# Minibinder mutants against a SigE family sigma factor

The target was a SigE family RNA polymerase sigma factor from Nocardioides plantarum.

Target sequence: MTEKLRAPSASAGRWQVAGSAGPTGFEEYAVARGPWLQRVAFLLSGDAHLAQDLAQSTLVQAHRSWKRVQAADDPNAYVRRILVNELRTLQRRRSWSEVVSDEPATLRLAPAGDDVEVGVVQRLEVERLLGRLSPRARAVLTLRYLEDLPATEVADLLGLSPSSVRSATSRALTRLAEITSTEAHDDDR

Starting binder sequence: RRRDREEDRRKKERKYRAFLREFERELRKVKKYGKRSGVSSGLSPPIIALMEEDMREFEEEFEREMR

The predicted pose of the binder on its target:
């Protein structure tokens, strides 16, 4: 019985979870959008374990509010707001204790390999570059350009003014251009 | 009153100009980095496009606020 809870199988559309946890619509949403939520949580937090906890907590809250999520004009936007609120709460509690992670980025764990897929390499490269930004810069670029949100919505989500978001955007983009320029020079060495 | 409204409008214009100067400084840096890194290894052209789009959005917001 417990082994059937490890991972969905090829018959995942007929998932028989021991708990009658949520309506069929929520389970299909969680399967379809779980990876997106995990990715956004990781990009915003910079920590894979925190991202897993945030994504799970967000789905629990979405399940509890599923009628509201289903009725929303944009269910993904509703769920994204839950995630951002959860992250901001945790960041308030830990605002000064956070230092640069002692663990190397997952990007450094891959051996030098000839068989890395192009799509995987591009995704890892974006994540690596974002990892070199401050938490605010990373959050702003993630929401503005990977989640494709206007500055006013990002400001509302993060509790910032739109002018602060636009200034942070400009500086973060400049920082990315600087990083890639410096790496090109290091290759010439 | 009329004086207060005029002063508020001038404050918004000074704020807008300050952001414009900051934007131009940052854009100039990105263009400089693009010249050093070469086209195939740099992100400057797509970054410039994003920055210019963001400035257009800001101009639209400023126009609405001045109404």
């Amino acid at each position: 019985m417990t082994e059937k809870l490890r991972a969905p199988s090829a018959s995942a559309g007929r998932w028989q979870v021991a708990g009658s946890a949520g309506p069929t619509g929520f389970e299909e949403y969680a399967v379809a959008r779980g990876p997106w939520l995990q990715r956004v949580a990781f990009l915003l937090s910079g920590d894979a374990h925190l991202a897993q906890d945030l994504a799970q907590s967000t789905l629990v809250q979405a399940h509890r509010s599923w009628k509201r999520v289903q009725a929303a004009d944009d269910p993904n936007a509703y769920v994204r707001r839950i995630l951002v609120n959860e992250l901001r709460t945790l960041q308030r509690r830990r605002s000064w204790s956070e230092v640069v992670s002692d663990e190397p980025a997952t990007l450094r764990l891959a051996p030098a390999g000839d068989d890395v897929e192009v799509g995987v390499v591009q995704r890892l490269e974006v994540e690596r570059l974002l990892g070199r930004l401050s938490p605010r810069a990373r959050a702003v670029l993630t929401l503005r350009y990977l989640e494709d949100l206007p500055a006013t919505e990002v400001a509302d989500l993060l509790g910032l003014s739109p002018s602060s978001v636009r200034s942070a955007t400009s500086r973060a983009l400049t920082r990315l251009a600087e990083i890639t320029s410096t790496e090109a020079h290091d290759d010439d060495r | 009153r009329r004086r207060d409204r005029e002063e508020d409008r001038r404050k918004k214009e000074r704020k807008y100009r300050a952001f414009l100067r900051e934007f131009e400084r940052e854009l100039r840096k990105v263009k400089k980095y693009g010249k050093r890194s070469g086209v195939s290894s740099g992100l400057s052209p797509p970054i410039i496009a994003l920055m210019e789009e963001d400035m257009r959005e800001f101009e639209e917001e400023f126009e609405r606020e001045m109404r």

None of these binders was made or assayed, so every structure and binding effect described is a prediction.

## 1. Lysine 32 to arginine

The first mutant changed lysine 32 to arginine in the starting binder, which served as the reference. Lys32, in helix 1, had no steady contact with the target. Predicted binding was essentially unchanged, and the reference was kept. Arg32 found no partner either, so the mutation probably just exchanged one exposed positive charge for another.

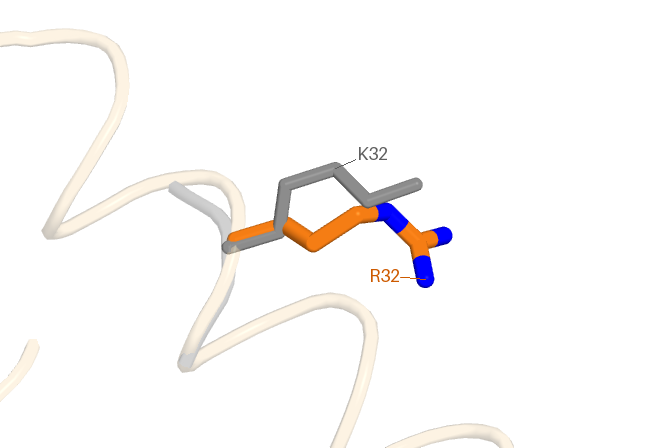
Lysine 32 to arginine, with the old side chain gray and the new one orange; target residues, blue in these close-ups, are too distant to be drawn. Throughout, dashed lines are the polar contacts of just the one model drawn; the text follows the consensus of the predictions, so the two can differ.

## 2. Aspartate 54 to valine

In binder helix 2, Asp54 formed salt bridges with the target's Arg144 and Arg166, plus a backbone hydrogen bond to Arg166. Changing it to valine was predicted to be severely damaging. The mutant could not be placed on the target with confidence. Valine has no charge to offer the arginines, so it likely removed an electrostatic anchor.

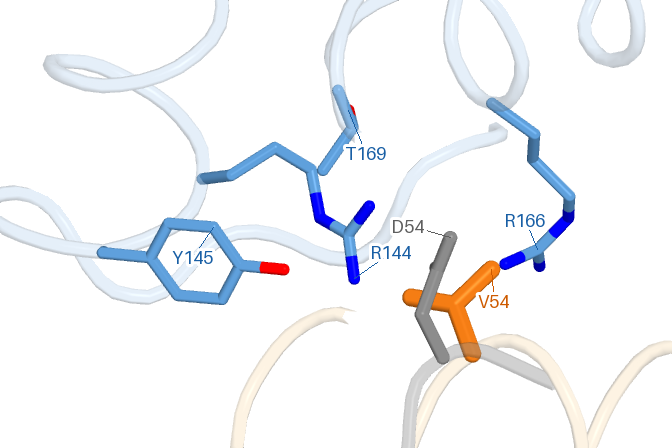
Aspartate 54 to valine, laid onto the reference pose, with target Arg144, Tyr145, Arg166 and Thr169.

## 3. Lysine 29 to histidine

Binder Lys29, in helix 1, rested against target Thr174 and was replaced by histidine. The result was a large predicted loss. No reliable bound arrangement emerged. A short, rigid ring may be unable to lie along the threonine as lysine's flexible chain did, although this contact hardly explains so large an effect.

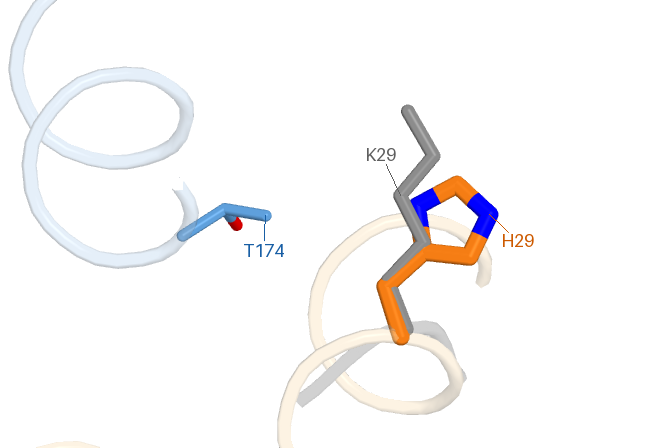
Lysine 29 to histidine, with target Thr174.

## 4. Glutamate 22 to tyrosine

This mutation put tyrosine in place of Glu22, a helix 1 residue that hydrogen-bonded to target Ser167 and paired with the charge of target Arg171. The mutant was inferior by the score. Tyr22 lay against Ser167 and hydrogen-bonded to its backbone, while binder Tyr33 gained a backbone hydrogen bond to target Ser181. These additions apparently did not repay the lost salt bridge.

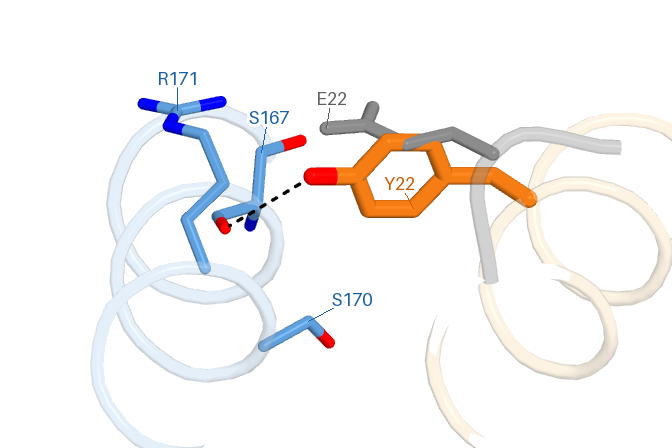
Glutamate 22 to tyrosine, with target Ser167, Ser170 and Arg171.

## 5. Methionine 51 to serine

Met51, on binder helix 2, packed against target Leu173. With serine in its place, predicted binding was sharply reduced, and the complex had no dependable pose. Serine is short and polar, and probably left a gap where methionine had covered the hydrophobic leucine.

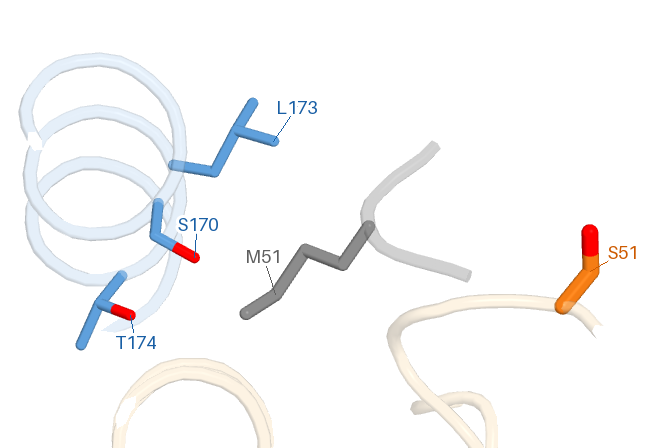
Methionine 51 to serine, laid onto the reference pose, with target Ser170, Leu173 and Thr174.

## 6. Lysine 29 to glutamine

Binder Lys29, which lay against target Thr174, was this time changed to glutamine. The mutation was predicted to be damaging, though less so than histidine. Gln29 only grazed Thr174, and binder Glu26 picked up packing against target Arg171. Both replacements shortened the side chain and gave up a full positive charge, so lysine's reach, its charge or both may have mattered.

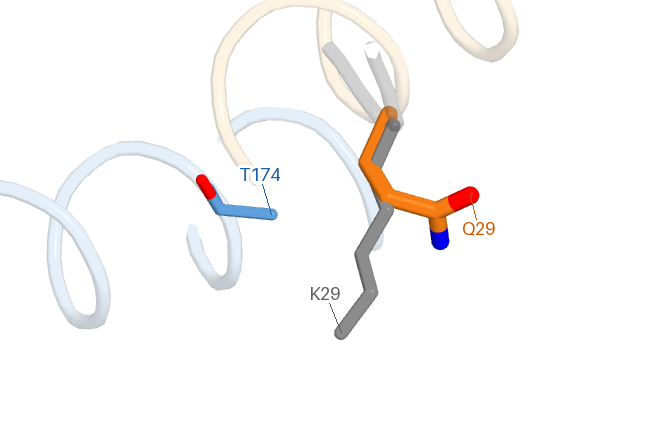
Lysine 29 to glutamine, with target Thr174.

## 7. Glutamate 26 to serine

Serine replaced Glu26, which reached from binder helix 1 to hydrogen-bond with target Thr174. This gave a predicted loss. Ser26 bonded to target Ser170 instead. The shorter side chain seemed unable to reach the original partner, and its new bond was apparently not an equal substitute.

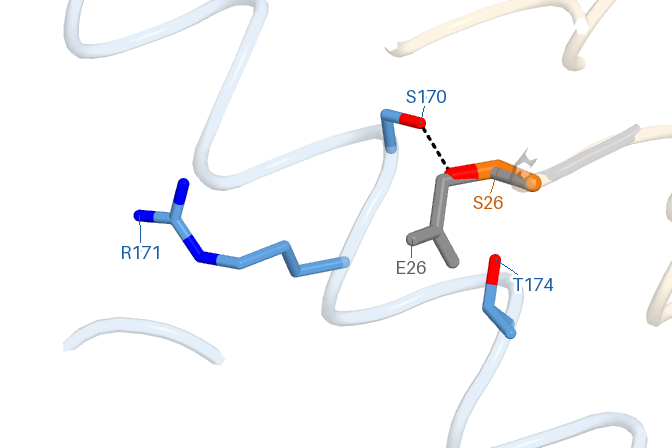
Glutamate 26 to serine, with target Ser170, Arg171 and Thr174.

## 8. Isoleucine 47 to phenylalanine

Ile47, in binder helix 2, sat against the target's Leu173, Leu176 and Ala177 and was mutated to phenylalanine. Predicted binding was improved, and this mutant became the reference.

Phe47 kept both leucines, left Ala177 and extended to target Val126 and Tyr145. The larger ring probably filled this hydrophobic pocket between target helices more completely. Binder Leu43 moved from target Thr180 to Gln122 and Glu125, and binder Glu26 added a backbone hydrogen bond to target Thr174. The gain came even though binder Glu57 lost its salt bridge to target Arg144 and binder Phe58 loosened from target Arg166.

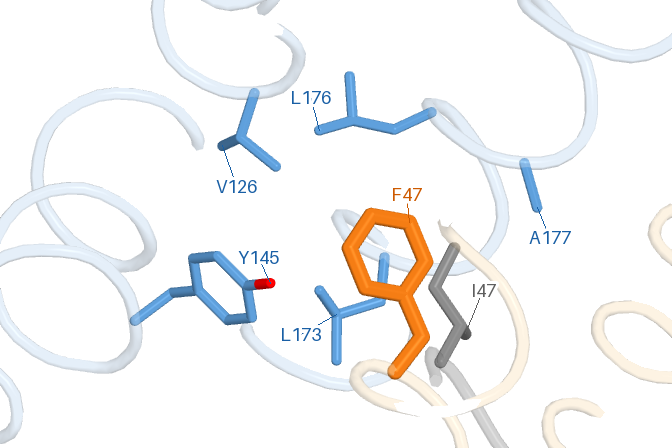
Isoleucine 47 to phenylalanine, with target Val126, Tyr145, Leu173, Leu176 and Ala177.

## 9. Glutamate 53 to arginine

Changing glutamate 53 to arginine reversed the charge of a helix 2 residue with no persistent target contact. The mutation was predicted to be tolerated, without advantage, and was not carried forward. Arg53 formed a salt bridge with target Asp148 but also approached the positive Arg144, so attraction and repulsion may have cancelled. Binder Phe19 took over from Phe23 against target Arg166, and binder Arg36 left target His185.

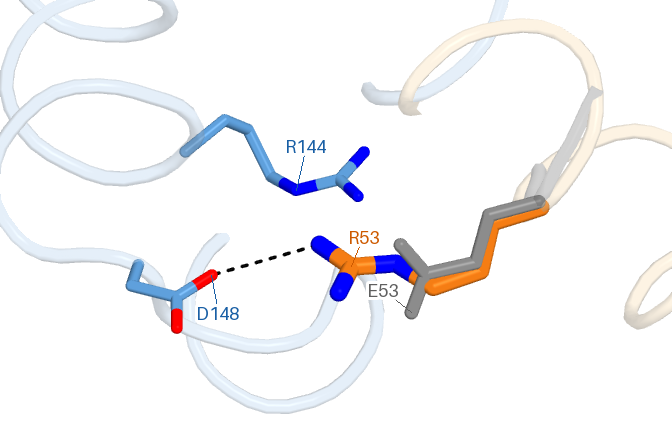
Glutamate 53 to arginine, with target Arg144 and Asp148.

## 10. Phenylalanine 58 to leucine

Phe58, in binder helix 2, only brushed target Ser163 and Arg166 in the reference and was changed to leucine. The two designs were about level by the score, so Phe58 stayed. Leu58 made faint contact with Ser163, and binder Pro46 came away from target Gln122. The ring had evidently contributed little at this edge of the interface.

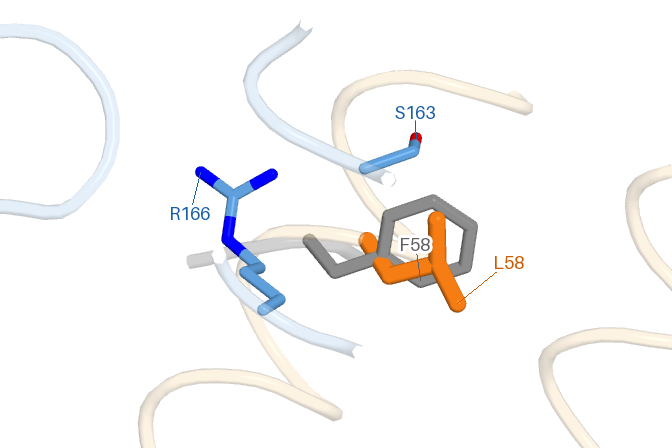
Phenylalanine 58 to leucine, with target Ser163 and Arg166.

## 11. Leucine 43 to arginine

Near the start of binder helix 2, Leu43 packed against target Gln122 and Glu125. Its mutation to arginine brought a steep predicted loss. The binder shifted, and Arg43 held no lasting contact despite the negative charge on Glu125. Binder Phe23, Glu26 and Pro46 also lost contacts with target Arg166, Thr174 and Gln122, respectively. The site probably needed compact nonpolar packing that a long, charged side chain could not supply.

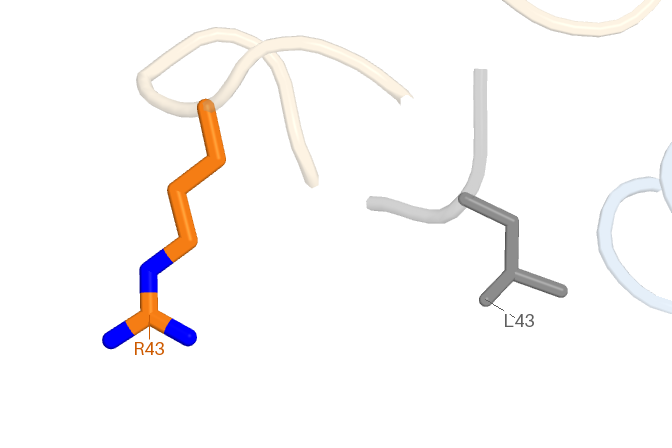
Leucine 43 to arginine, with the old binder laid onto the new pose and no target residue near enough to draw.

## 12. Phenylalanine 19 to aspartate

Binder Phe19, in helix 1, leaned on target Ser163 and was replaced by aspartate. Predicted binding stayed about the same, and the reference was retained. Asp19 did not engage the target. An aromatic ring against a small polar residue was presumably worth little.

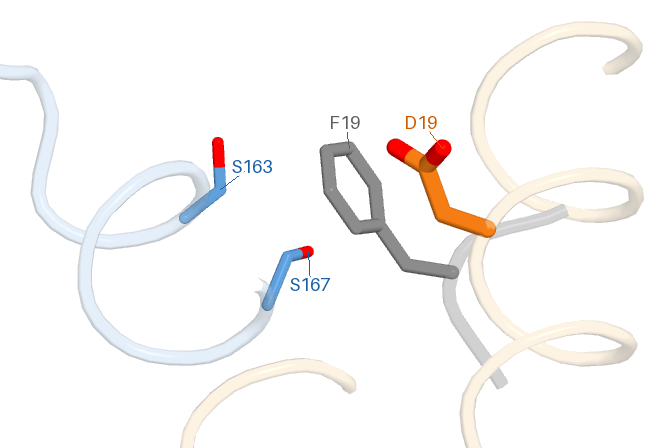
Phenylalanine 19 to aspartate, with target Ser163 and Ser167.

## 13. Serine 44 to methionine

Ser44, early in binder helix 2, had no regular partner on the target and was changed to methionine. The mutation was predicted to be advantageous, and it joined Phe47 in a new reference.

Met44 packed against target Ala177, the residue that position 47 had left on becoming phenylalanine. Nearby, binder Ser37 gained a hydrogen bond and packing with target Thr180, and binder Ser40 bonded to target Glu125, while binder Pro46 lost touch with target Gln122. Methionine likely covered open nonpolar surface and may have helped seat the turn between the binder's helices.

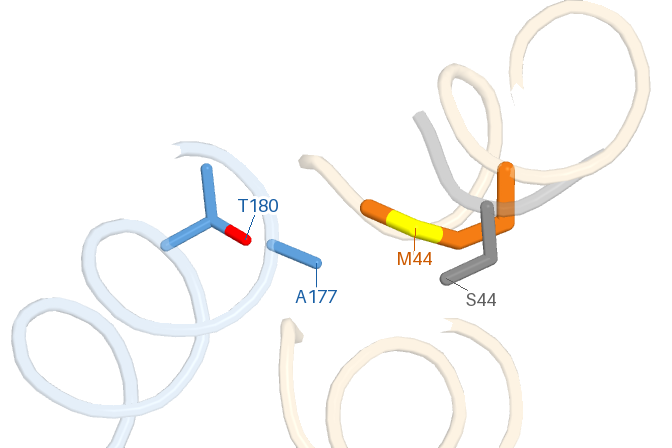
Serine 44 to methionine, with target Ala177 and Thr180.

## 14. Serine 40 to threonine

In the loop between the binder's helices, Ser40 hydrogen-bonded to target Glu125 and nestled against target Thr180. With threonine there, predicted binding was reduced. Thr40 lost the bond and scarcely reached Thr180. Binder Ser37 also let go of Thr180, and binder Tyr33 of target Thr174. The hydroxyl was conserved, so the extra methyl group probably disturbed a closely fitted turn.

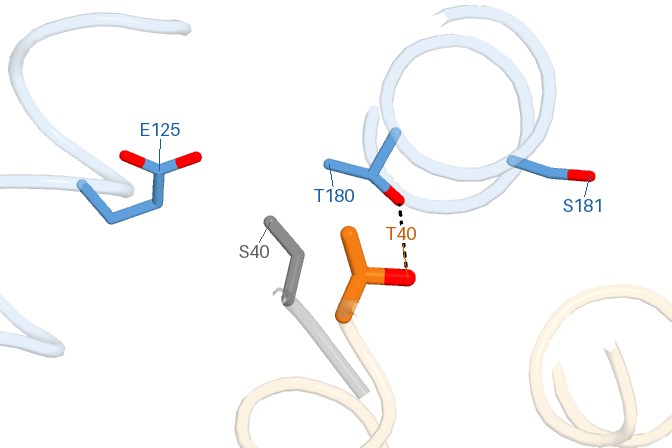
Serine 40 to threonine, with target Glu125, Thr180 and Ser181.

## 15. Serine 37 to leucine

Leucine replaced Ser37, near the end of binder helix 1, which packed on target Thr180 and hydrogen-bonded both to it and to the backbone of target Ser181. By the score, this mutant was inferior to the reference. Leu37 merely rested on Ser181. Binder Ser40 lost target Glu125 and Thr180, and binder Glu26 packed on target Thr174 while Tyr33 left it. Bulkier and lacking a hydroxyl, leucine likely broke up the local hydrogen-bond network.

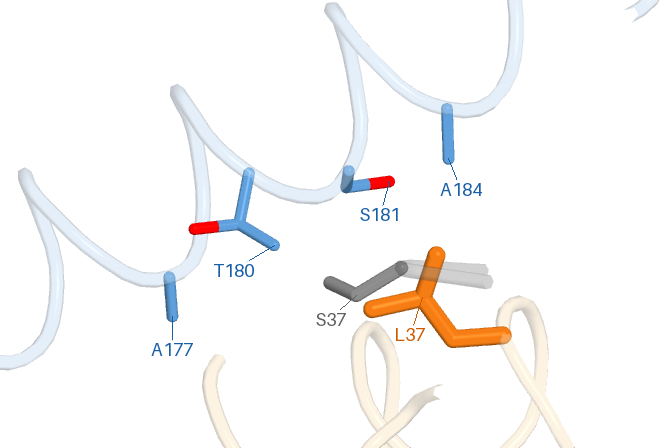
Serine 37 to leucine, with target Ala177, Thr180, Ser181 and Ala184.

## 16. Leucine 43 to arginine

The mutation of leucine 43 to arginine was repeated in the reference carrying Met44, where binder Leu43 touched target Val126 as well as Gln122 and Glu125. It was predicted to be strongly damaging here too.

Arg43 left that patch for a salt bridge with target Asp187. Binder Ser37 traded target Thr180 for Ser181, and binder Tyr33 lost target Thr174, while binder Met44 and Phe47 gained packing on target Thr180 and Ala177, respectively. As in mutant 11, losing the leucine's fit was the likely cause, and a new charge pair did not compensate.

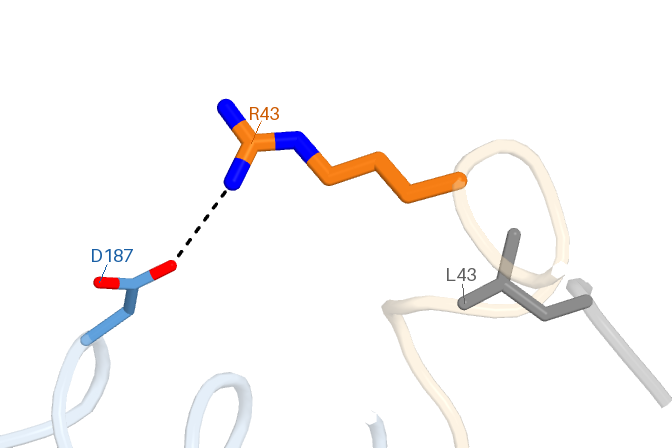
Leucine 43 to arginine, with the old binder laid onto the new pose and target Asp187 shown.

## 17. Phenylalanine 47 to leucine

Binder Phe47, which lay among the target's Val126, Tyr145, Leu173 and Leu176, was changed to leucine. Predicted binding was greatly reduced. Leu47 touched Leu173, Leu176 and Ala177, just as the original isoleucine had. Binder Ser37 and Ser40 also lost their hydrogen bonds to target Thr180 and Glu125, respectively. Neither aliphatic residue spanned the pocket to Val126 and Tyr145, which suggested that the ring's size and shape mattered beyond hydrophobicity alone.

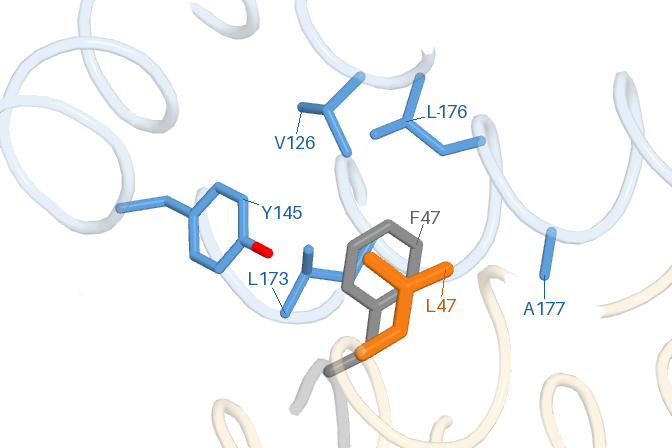
Phenylalanine 47 to leucine, with target Val126, Tyr145, Leu173, Leu176 and Ala177.

## Final design

The best design was mutant 13, carrying isoleucine 47 to phenylalanine and serine 44 to methionine. It was superior to the starting binder by the score, and its interface was predicted with confidence.

Final binder sequence: RRRDREEDRRKKERKYRAFLREFERELRKVKKYGKRSGVSSGLMPPFIALMEEDMREFEEEFEREMR

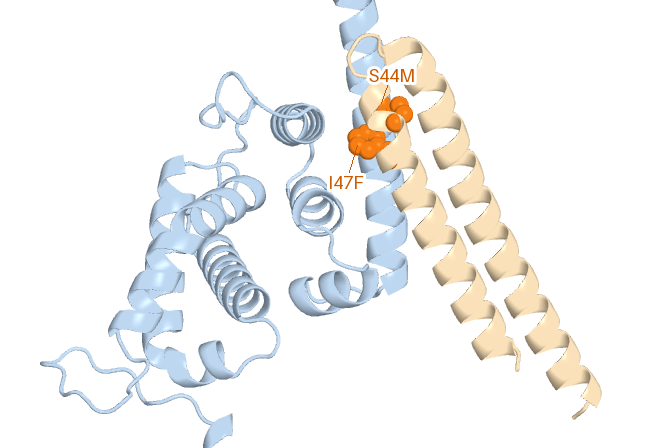
The final complex, with the target pale blue, the binder pale orange and the side chains that differ from the start as orange spheres.

## What the target wants from a binder

The predictions favored a well-filled hydrophobic core supplied by binder helix 2. Phenylalanine at 47 spanned target Val126, Tyr145, Leu173 and Leu176. Around it, Leu43 lay on target Gln122, Glu125 and Val126, Met44 on target Ala177, and Met51 on target Leu173. Binder Val30, Tyr33 and Leu50 added packing but were never varied.

Around the core, the predictions favored acidic residues facing the target's arginines: binder Asp54 by Arg144 and Arg166, and binder Glu22 by Arg171. The long side chains of binder Glu26 and Lys29 suited target Thr174, while small serines at binder positions 37 and 40 fitted against target Thr180 and bonded to it or its neighbors.

The changes to avoid, by these predictions, were shrinking binder residues 47 or 51, charging 43, removing the acids at 22 or 54, shortening 26 or 29, and enlarging 37 or 40. Binder positions 19, 32, 53 and 58 accepted the substitutions tried with no predicted gain. Both predicted improvements came from larger nonpolar side chains at the core, whereas new salt bridges at the rim brought none.